Side-chain changes in a minibinder against NAD(P)H-dependent oxidoreductase subunit E

The binder covered a mostly helical surface of bacterial NAD(P)H-dependent oxidoreductase subunit E, where small alanine and valine side chains lay among arginines, glutamates and a lysine. All structures here were computed, and every statement about binding came from a prediction of the interface, not a measurement.

Target sequence: MLDNEATLEIQQLVRDFKPGDGDLLAALHTVQHHYGYIPRPAIGVVARQVRLSEAKVYGAITFYSEFRLTPPPQVLIGWCSGPACRLKGGDRIRKVLEAELGIGMGENTDDNRLGLHLAQCNGTCEHAAQVWVNGDVVGPLTAADTVRLVRRLREEA

Starting binder, 88 residues: PNLKELIAERYREVLRMIDEAIRKVKDPGTRESLRDIKEVMIEDMRNFIRLLREYGHGPGGEEFRREIRRKAFRHLASFRTLIRRLSQ

Structure prediction before any mutation:
């Protein structure tokens, strides 16, 4: 759905930003606030508007963690990669998550309802092995708990 | 065979797979996880059969039976994948 109409819409959203590095992030934030993510055509439109290469625009999107290139999922599951979680079987929990979701780390389901991402340790290791569901800690988990969790989240999303 | 029998047969096939994996895997933590998953599989099969018994008969149950079949086969595919990944 991001054809000539979407390109024109993005052009209107960013038309007042100035050439140069100074307005790059503001243009990207404006696009993201409107769509919830940075649509692929926006990379070229923003690059032309602020007179930077597409590579520089893409680099900024990937460097700053607040930007998204895909629509956010309704439910985001974070797998904790911290040492305490791994000692408590976190690697097996990761395998269960990937199998039940049908996706790999850093991916969203085809319907974009659920997503899986690496999470850094948040210091709540008394709940290891844990995952995060939209930022909420869930743990300690067994493999069975993890199967039940994903299936519940699929029904709710 | 009726849908209850079909589901039970398919679950028994995957239960044989997980029993084989439990015998073969050497890591105790992985073996424990596989035993855990086996209990979920048995619970899952029982729940589908219960739902079919309670809600899946008669002319009004056709759509319900179709949905249960779809869900059960999705769960079975997921269990097969899980057994393979845990056994690596």
């Amino acid at each position: 759905m991001l054809d000539n109409e979407a390109t024109l819409e993005i052009q209107q959203l960013v038309r007042d930003f100035k050439p140069g590095d100074g307005d790059l992030l503001a243009a990207l934030h404006t696009v993201q606030h409107h769509y919830g993510y940075i649509p692929r055509p926006a990379i070229g439109v923003v690059a032309r508007q602020v007179r930077l290469s597409e590579a520089k625009v893409y680099g900024a999107i990937t460097f700053y963690s607040e930007f998204r290139l895909t629509p956010p999922p309704q439910v985001l599951i974070g797998w904790c990669s911290g040492p305490a979680c791994r000692l408590k079987g976190g690697d097996r929990i990761r395998k269960v998550l990937e199998a039940e979701l049908g996706i790999g780390m850093g991916e969203n389901t085809d319907d974009n309802r659920l997503g899986l991402h690496l999470a850094q340790c948040n210091g709540t290791c008394e709940h290891a092995a844990q995952v995060w569901v939209n930022g909420d800690v869930v743990g300690p988990l067994t493999a069975a708990d993890t199967v039940r969790l994903v299936r519940r989240l699929r029904e709710e999303a | 065979p009726n849908l209850k029998e079909l589901i039970a047969e398919r679950y028994r096939e995957v239960l044989r797979m997980i029993d084989e994996a439990i015998r073969k895997v050497k890591d105790p933590g992985t073996r424990e996880s596989l035993r855990d998953i086996k209990e979920v599989m048995i619970e899952d099969m029982r729940n589908f059969i219960r739902l079919l018994r309670e809600y899946g008969h008669g002319p009004g149950g056709e759509e319900f039976r179709r949905e249960i079949r779809r869900k059960a086969f999705r769960h079975l595919a997921s269990f097969r994948t899980l057994i393979r990944r845990l056994s690596q």

In the starting design, the binder's loop residue D27 formed a salt bridge with target R92. Along binder helix 2, S33 hydrogen-bonded to the same arginine, I37 and V40 rested on target A143 and A144, and E43 and D44 paired with target R148 and R151. Binder helix 3 ran from target R151 and R154 across E100 and A99 to K95 and R92. Each design was made from, and compared with, the best one so far, called the baseline.

Versus the starting baseline, the L86K variant was probably the weaker binder. The leucine, near the end of helix 3, had lain against target R92 and K95. The variant could not be placed reliably, but a lysine there may have been repelled by those positive side chains.

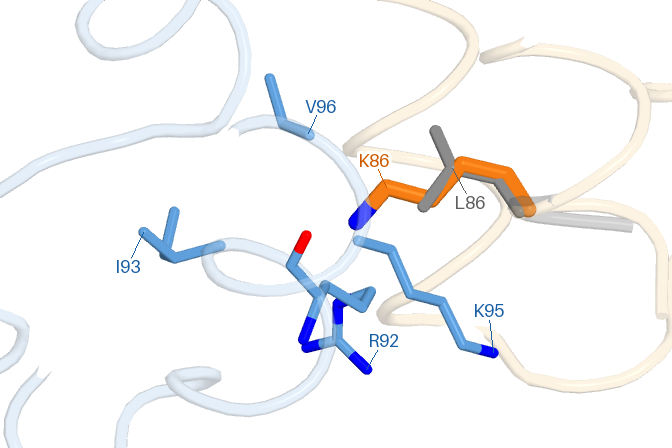
L86K overlaid on the earlier pose, with the old side chain gray, the new one orange, and target R92, I93, K95 and V96 blue. Dashes in these pictures mark polar contacts in a single prediction; the text goes by what most predictions agree on, which may be fewer bonds.

The predicted consequence of V40W was weakened binding. The valine on helix 2 had sat against target A144. No dependable pose emerged with tryptophan, whose ring may have been too bulky for such a close approach between helices.

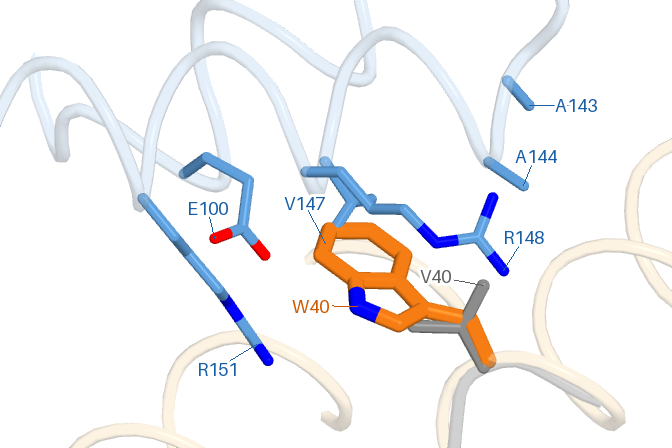
V40W overlaid on the earlier pose, near target A143, A144, V147 and R148.

The G29N change was thought, from the modelling, to leave the binder less able to bind the target. This helix 2 glycine had only grazed target R92. A side chain may have crowded that arginine, though the variant's placement was too uncertain to show it.

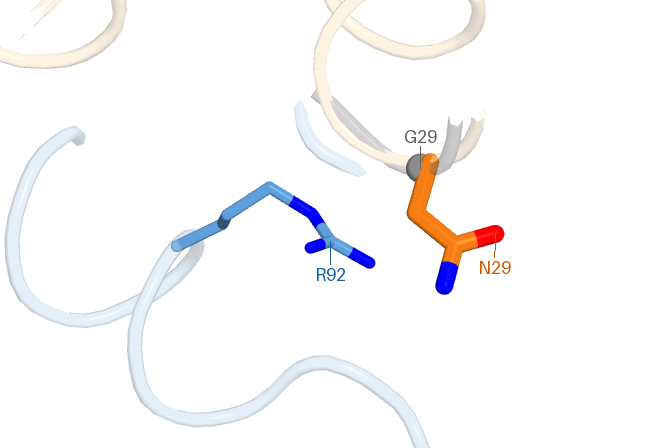
G29N overlaid on the earlier pose, beside target R92.

Per the model, binding after H75T moved downward from the baseline. The histidine on helix 3 had both hydrogen-bonded to target R151 and leaned against it. Threonine probably lacked the reach and flat face to do the same, although its contacts could not be assigned.

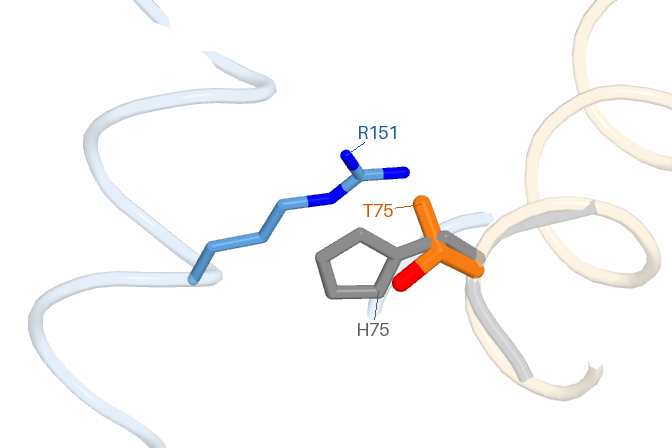
H75T overlaid on the earlier pose, beside target R151.

Scoring V40Q suggested poorer predicted binding, with no trustworthy pose. Glutamine put a longer, polar side chain where valine had met the methyl group of target A144. Together with the tryptophan result, this implied a preference for something compact and nonpolar.

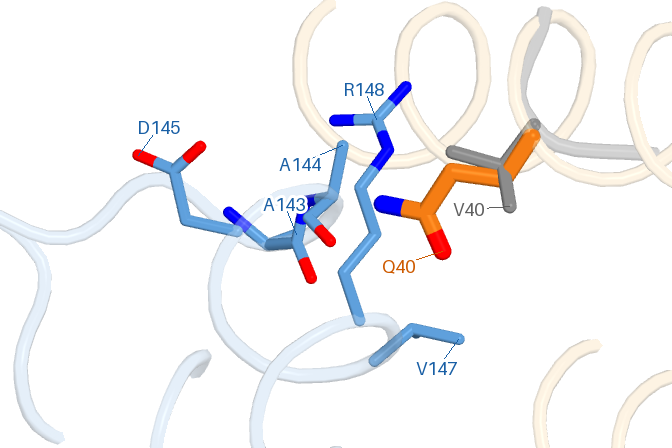
V40Q overlaid on the earlier pose, near target A143, A144, V147 and R148.

Versus the baseline, D44W was predicted to bind worse. The aspartate on helix 2 had formed a salt bridge with target R151, which tryptophan could not supply. The variant's pose was unresolved, so lost charge and added bulk both remained possible causes.

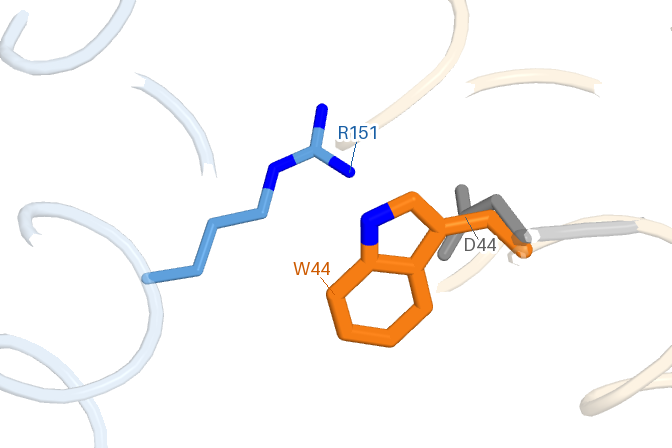
D44W overlaid on the earlier pose, beside target R151.

The R85M variant was, by prediction, probably as good a binder as the baseline. The arginine on helix 3 had made a backbone hydrogen bond to target K95 and a salt bridge with target E98. Methionine kept the backbone bond and exchanged the salt bridge for packing against target K95 and A99, apparently an even trade. The baseline kept R85.

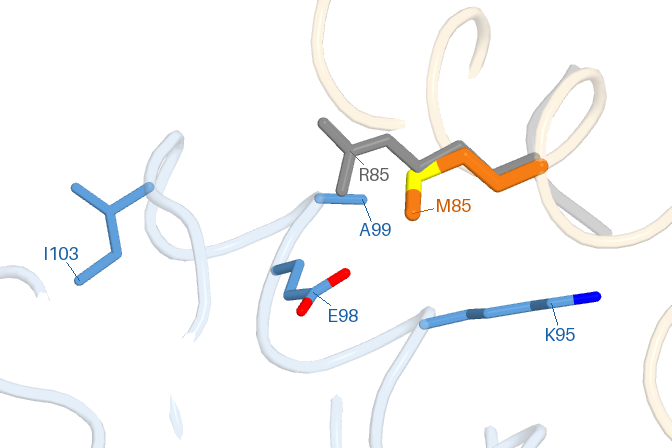
R85M with target K95, E98, A99 and I103.

The computed consequence of K4A was weakened binding. This lysine on helix 1 had no consistent contact with the target, and the variant could not be positioned with confidence. The contacts did not explain the result.

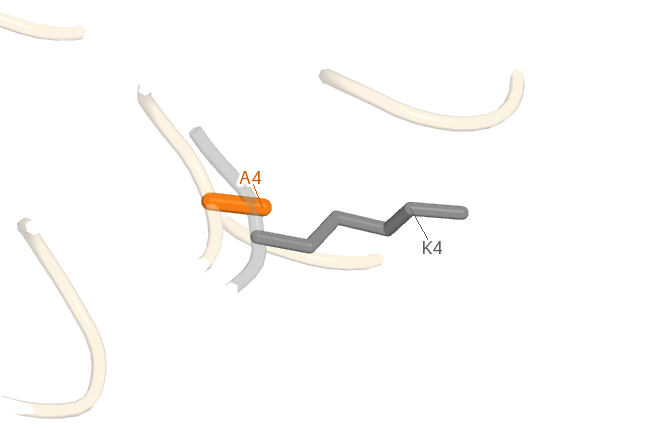
K4A, with no target residue close enough to be drawn.

The F79Y change was expected to leave the binder far better able to bind the target. The phenylalanine on helix 3 had lain against target R151, and tyrosine kept that contact while adding a hydrogen bond to the same residue. The hydroxyl probably gave the ring a polar anchor on an arginine that binder D44 and H75 also engaged. This design became the baseline.

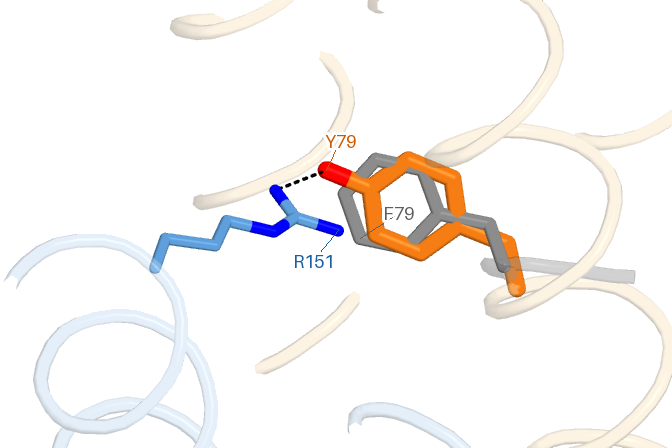
F79Y beside target R151.

Per the model, binding after S78N moved sharply downward from the new baseline. The serine on helix 3 had hydrogen-bonded to target E100, whereas asparagine touched the glutamate without that bond. Binder R85 also lost its packing against target K95. The amide may have had the wrong geometry to replace the short hydroxyl as a partner for the carboxylate.

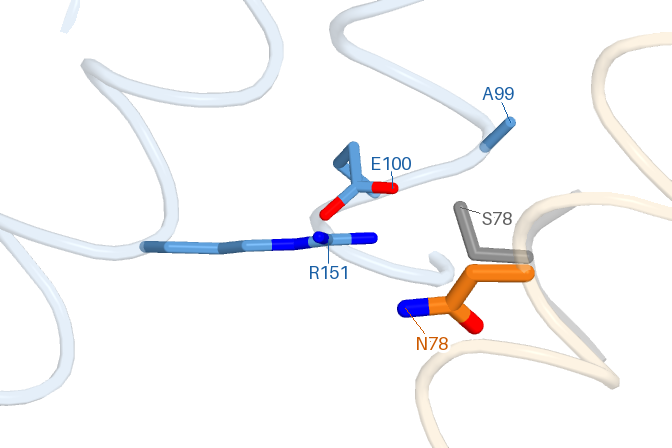
S78N with target A99, E100 and R151.

Scoring R85Q suggested essentially unchanged binding in the model. Glutamine kept the backbone hydrogen bond and packing with target K95 but gave up the salt bridge to target E98, and binder L82 lost contact with target A99. As with methionine, the salt bridge appeared dispensable. The change was not carried forward.

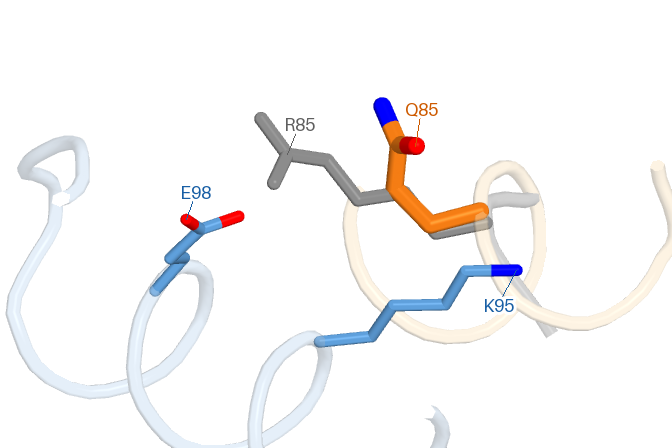
R85Q with target K95 and E98.

Versus the baseline, E43L was predicted to bind far worse. The glutamate on helix 2 had paired with target R148, and the leucine variant gave no reliable pose. A hydrocarbon side chain probably left that arginine without a favorable charged neighbor.

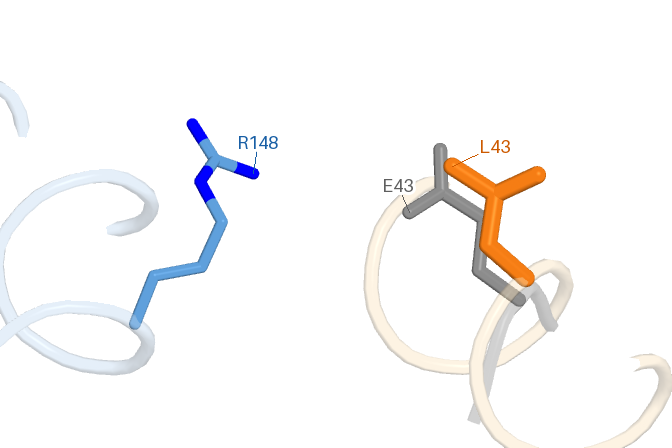
E43L beside target R148.

The I37M variant was, by prediction, probably a much weaker binder than the baseline. The isoleucine on helix 2 had covered target A143. Methionine is also hydrophobic, so the loss hinted that isoleucine's shorter, branched shape mattered, though there was no firm pose to confirm it.

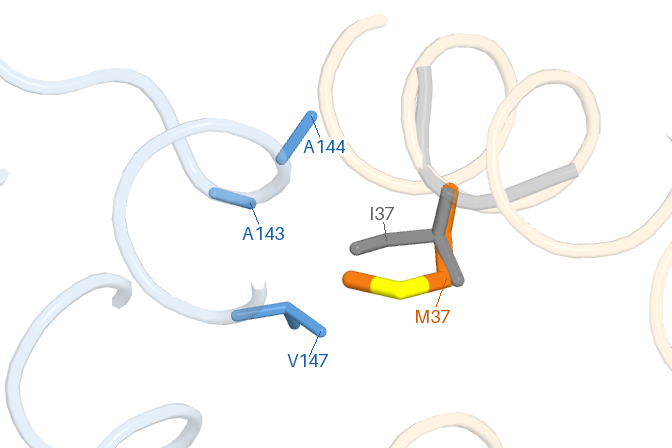
I37M with target A143, A144 and V147.

The predicted consequence of L82I was strengthened binding. At this helix 3 position, leucine and isoleucine both nestled against target V96 and A99, so the contacts alone did not explain the gain. Branching nearer the backbone may have fitted those small side chains more closely. L82I joined F79Y in the baseline.

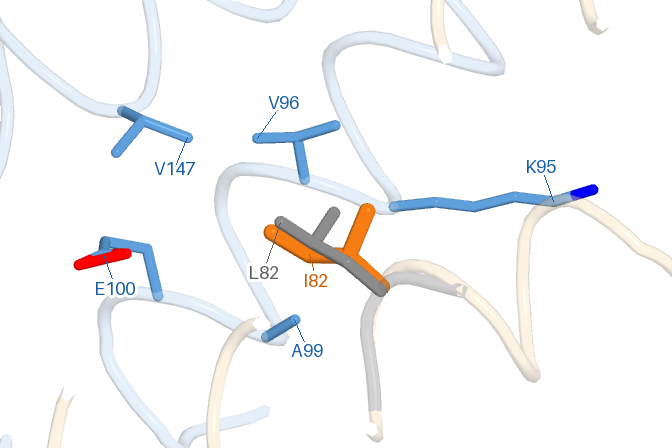
L82I with target K95, V96, A99, E100 and V147.

The S78R change was expected to leave the binder about as able to bind the target as before. Arginine stayed against target E100 and replaced serine's hydrogen bond with a salt bridge, but brought its charge close to target R154. Elsewhere, binder D36 gained contact with target A144, and binder L86 with target V96. Binder K71 lost a salt bridge that the baseline made with target E155, while binder R74 no longer sat near the like charge of target R154. These effects may have cancelled out, and unlike asparagine, arginine kept a polar bond to the glutamate. The baseline retained S78.

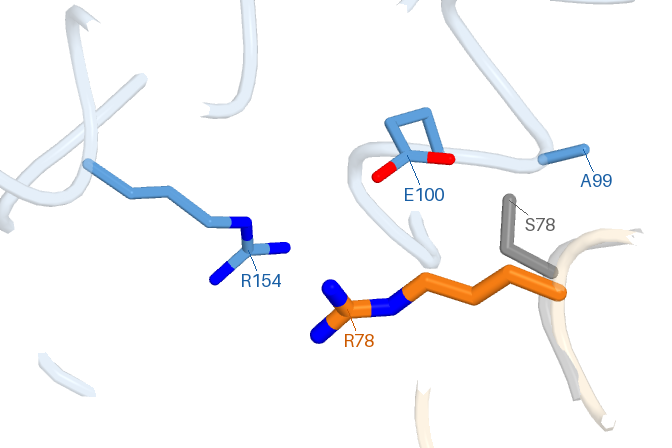
S78R with target A99, E100 and R154.

Per the model, binding after Y79R moved steeply downward. The new arginine reached target E100 for a salt bridge, but it replaced tyrosine's hydrogen bond and packing at target R151 with a nearby positive charge. The hydrogen bond from binder H75 to R151 disappeared too, as did the bridge from binder K71 to target E155. Disruption around R151 probably outweighed both the new salt bridge and a contact gained between binder D36 and target A144.

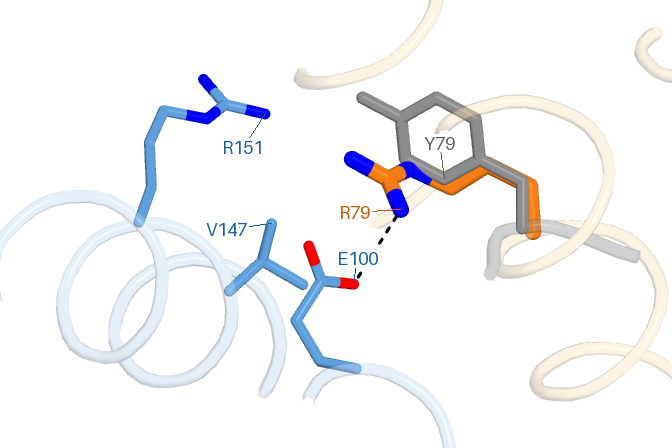
Y79R with target E100, V147 and R151.

Scoring Y79Q suggested poorer predicted binding. Glutamine only brushed target R151, although binder D36 again gained contact with target A144. A neutral side chain avoided the repulsion expected of arginine, which may explain the smaller loss, but polarity alone did not seem to replace a ring bearing a hydroxyl.

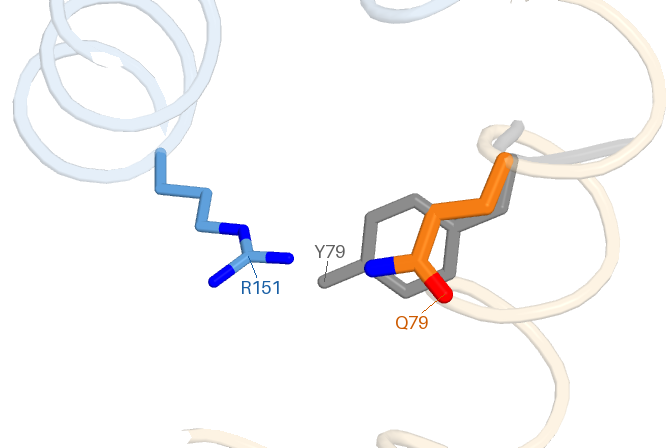
Y79Q beside target R151.

Versus the baseline, E43D was predicted to bind about equally well. The shorter aspartate made only marginal contact with target R148, where glutamate had formed a salt bridge. Set beside the leucine result, this suggested that a negative, or at least polar, group near the arginine mattered more than a direct bridge. The baseline kept E43.

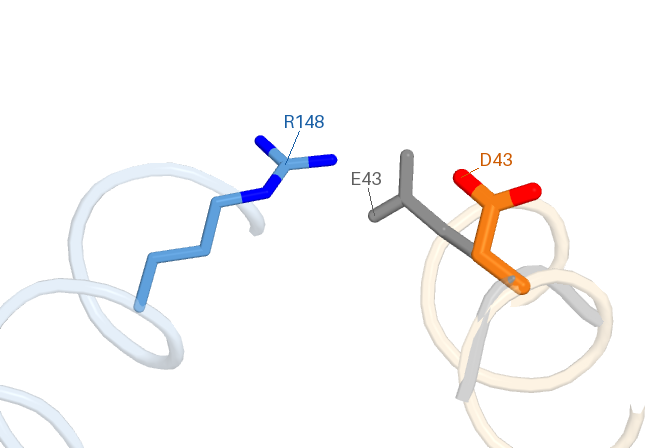
E43D beside target R148.

The best design overall was F79Y+L82I. It was predicted to bind far better than the start, and its interface was modelled with confidence.

Final binder sequence: PNLKELIAERYREVLRMIDEAIRKVKDPGTRESLRDIKEVMIEDMRNFIRLLREYGHGPGGEEFRREIRRKAFRHLASYRTIIRRLSQ

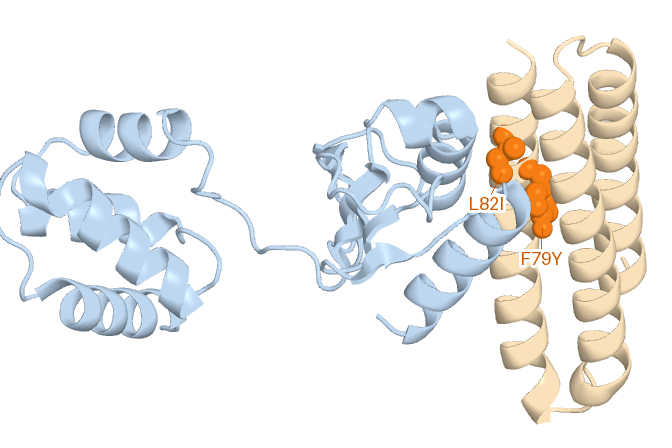
The whole final complex, with the target pale blue, the binder pale orange, and the changed side chains Y79 and I82 as orange spheres.

The predictions favored a binder that surrounded target R151 with tyrosine at position 79, histidine at 75 and aspartate at 44. Over the target's small nonpolar residues they favored branched hydrophobic side chains: isoleucine at 82 against V96 and A99, isoleucine at 37 against A143, and valine at 40 against A144. Binder position 43 did best with an acid of either length near target R148, and position 78 with a side chain that bonded to target E100, as serine and arginine did. Binder position 85 was more tolerant, accepting methionine or glutamine in place of arginine.

The predictions argued against positive charge at binder positions 79 and 86, both of which faced basic target residues, and against tryptophan at 40 or 44. They also disfavored glutamine at 40 or 79, methionine at 37, leucine at 43, threonine at 75 and asparagine at 78. Binder G29 and K4 were better left alone on the evidence of one change each, even though the lysine made no lasting contact with the target.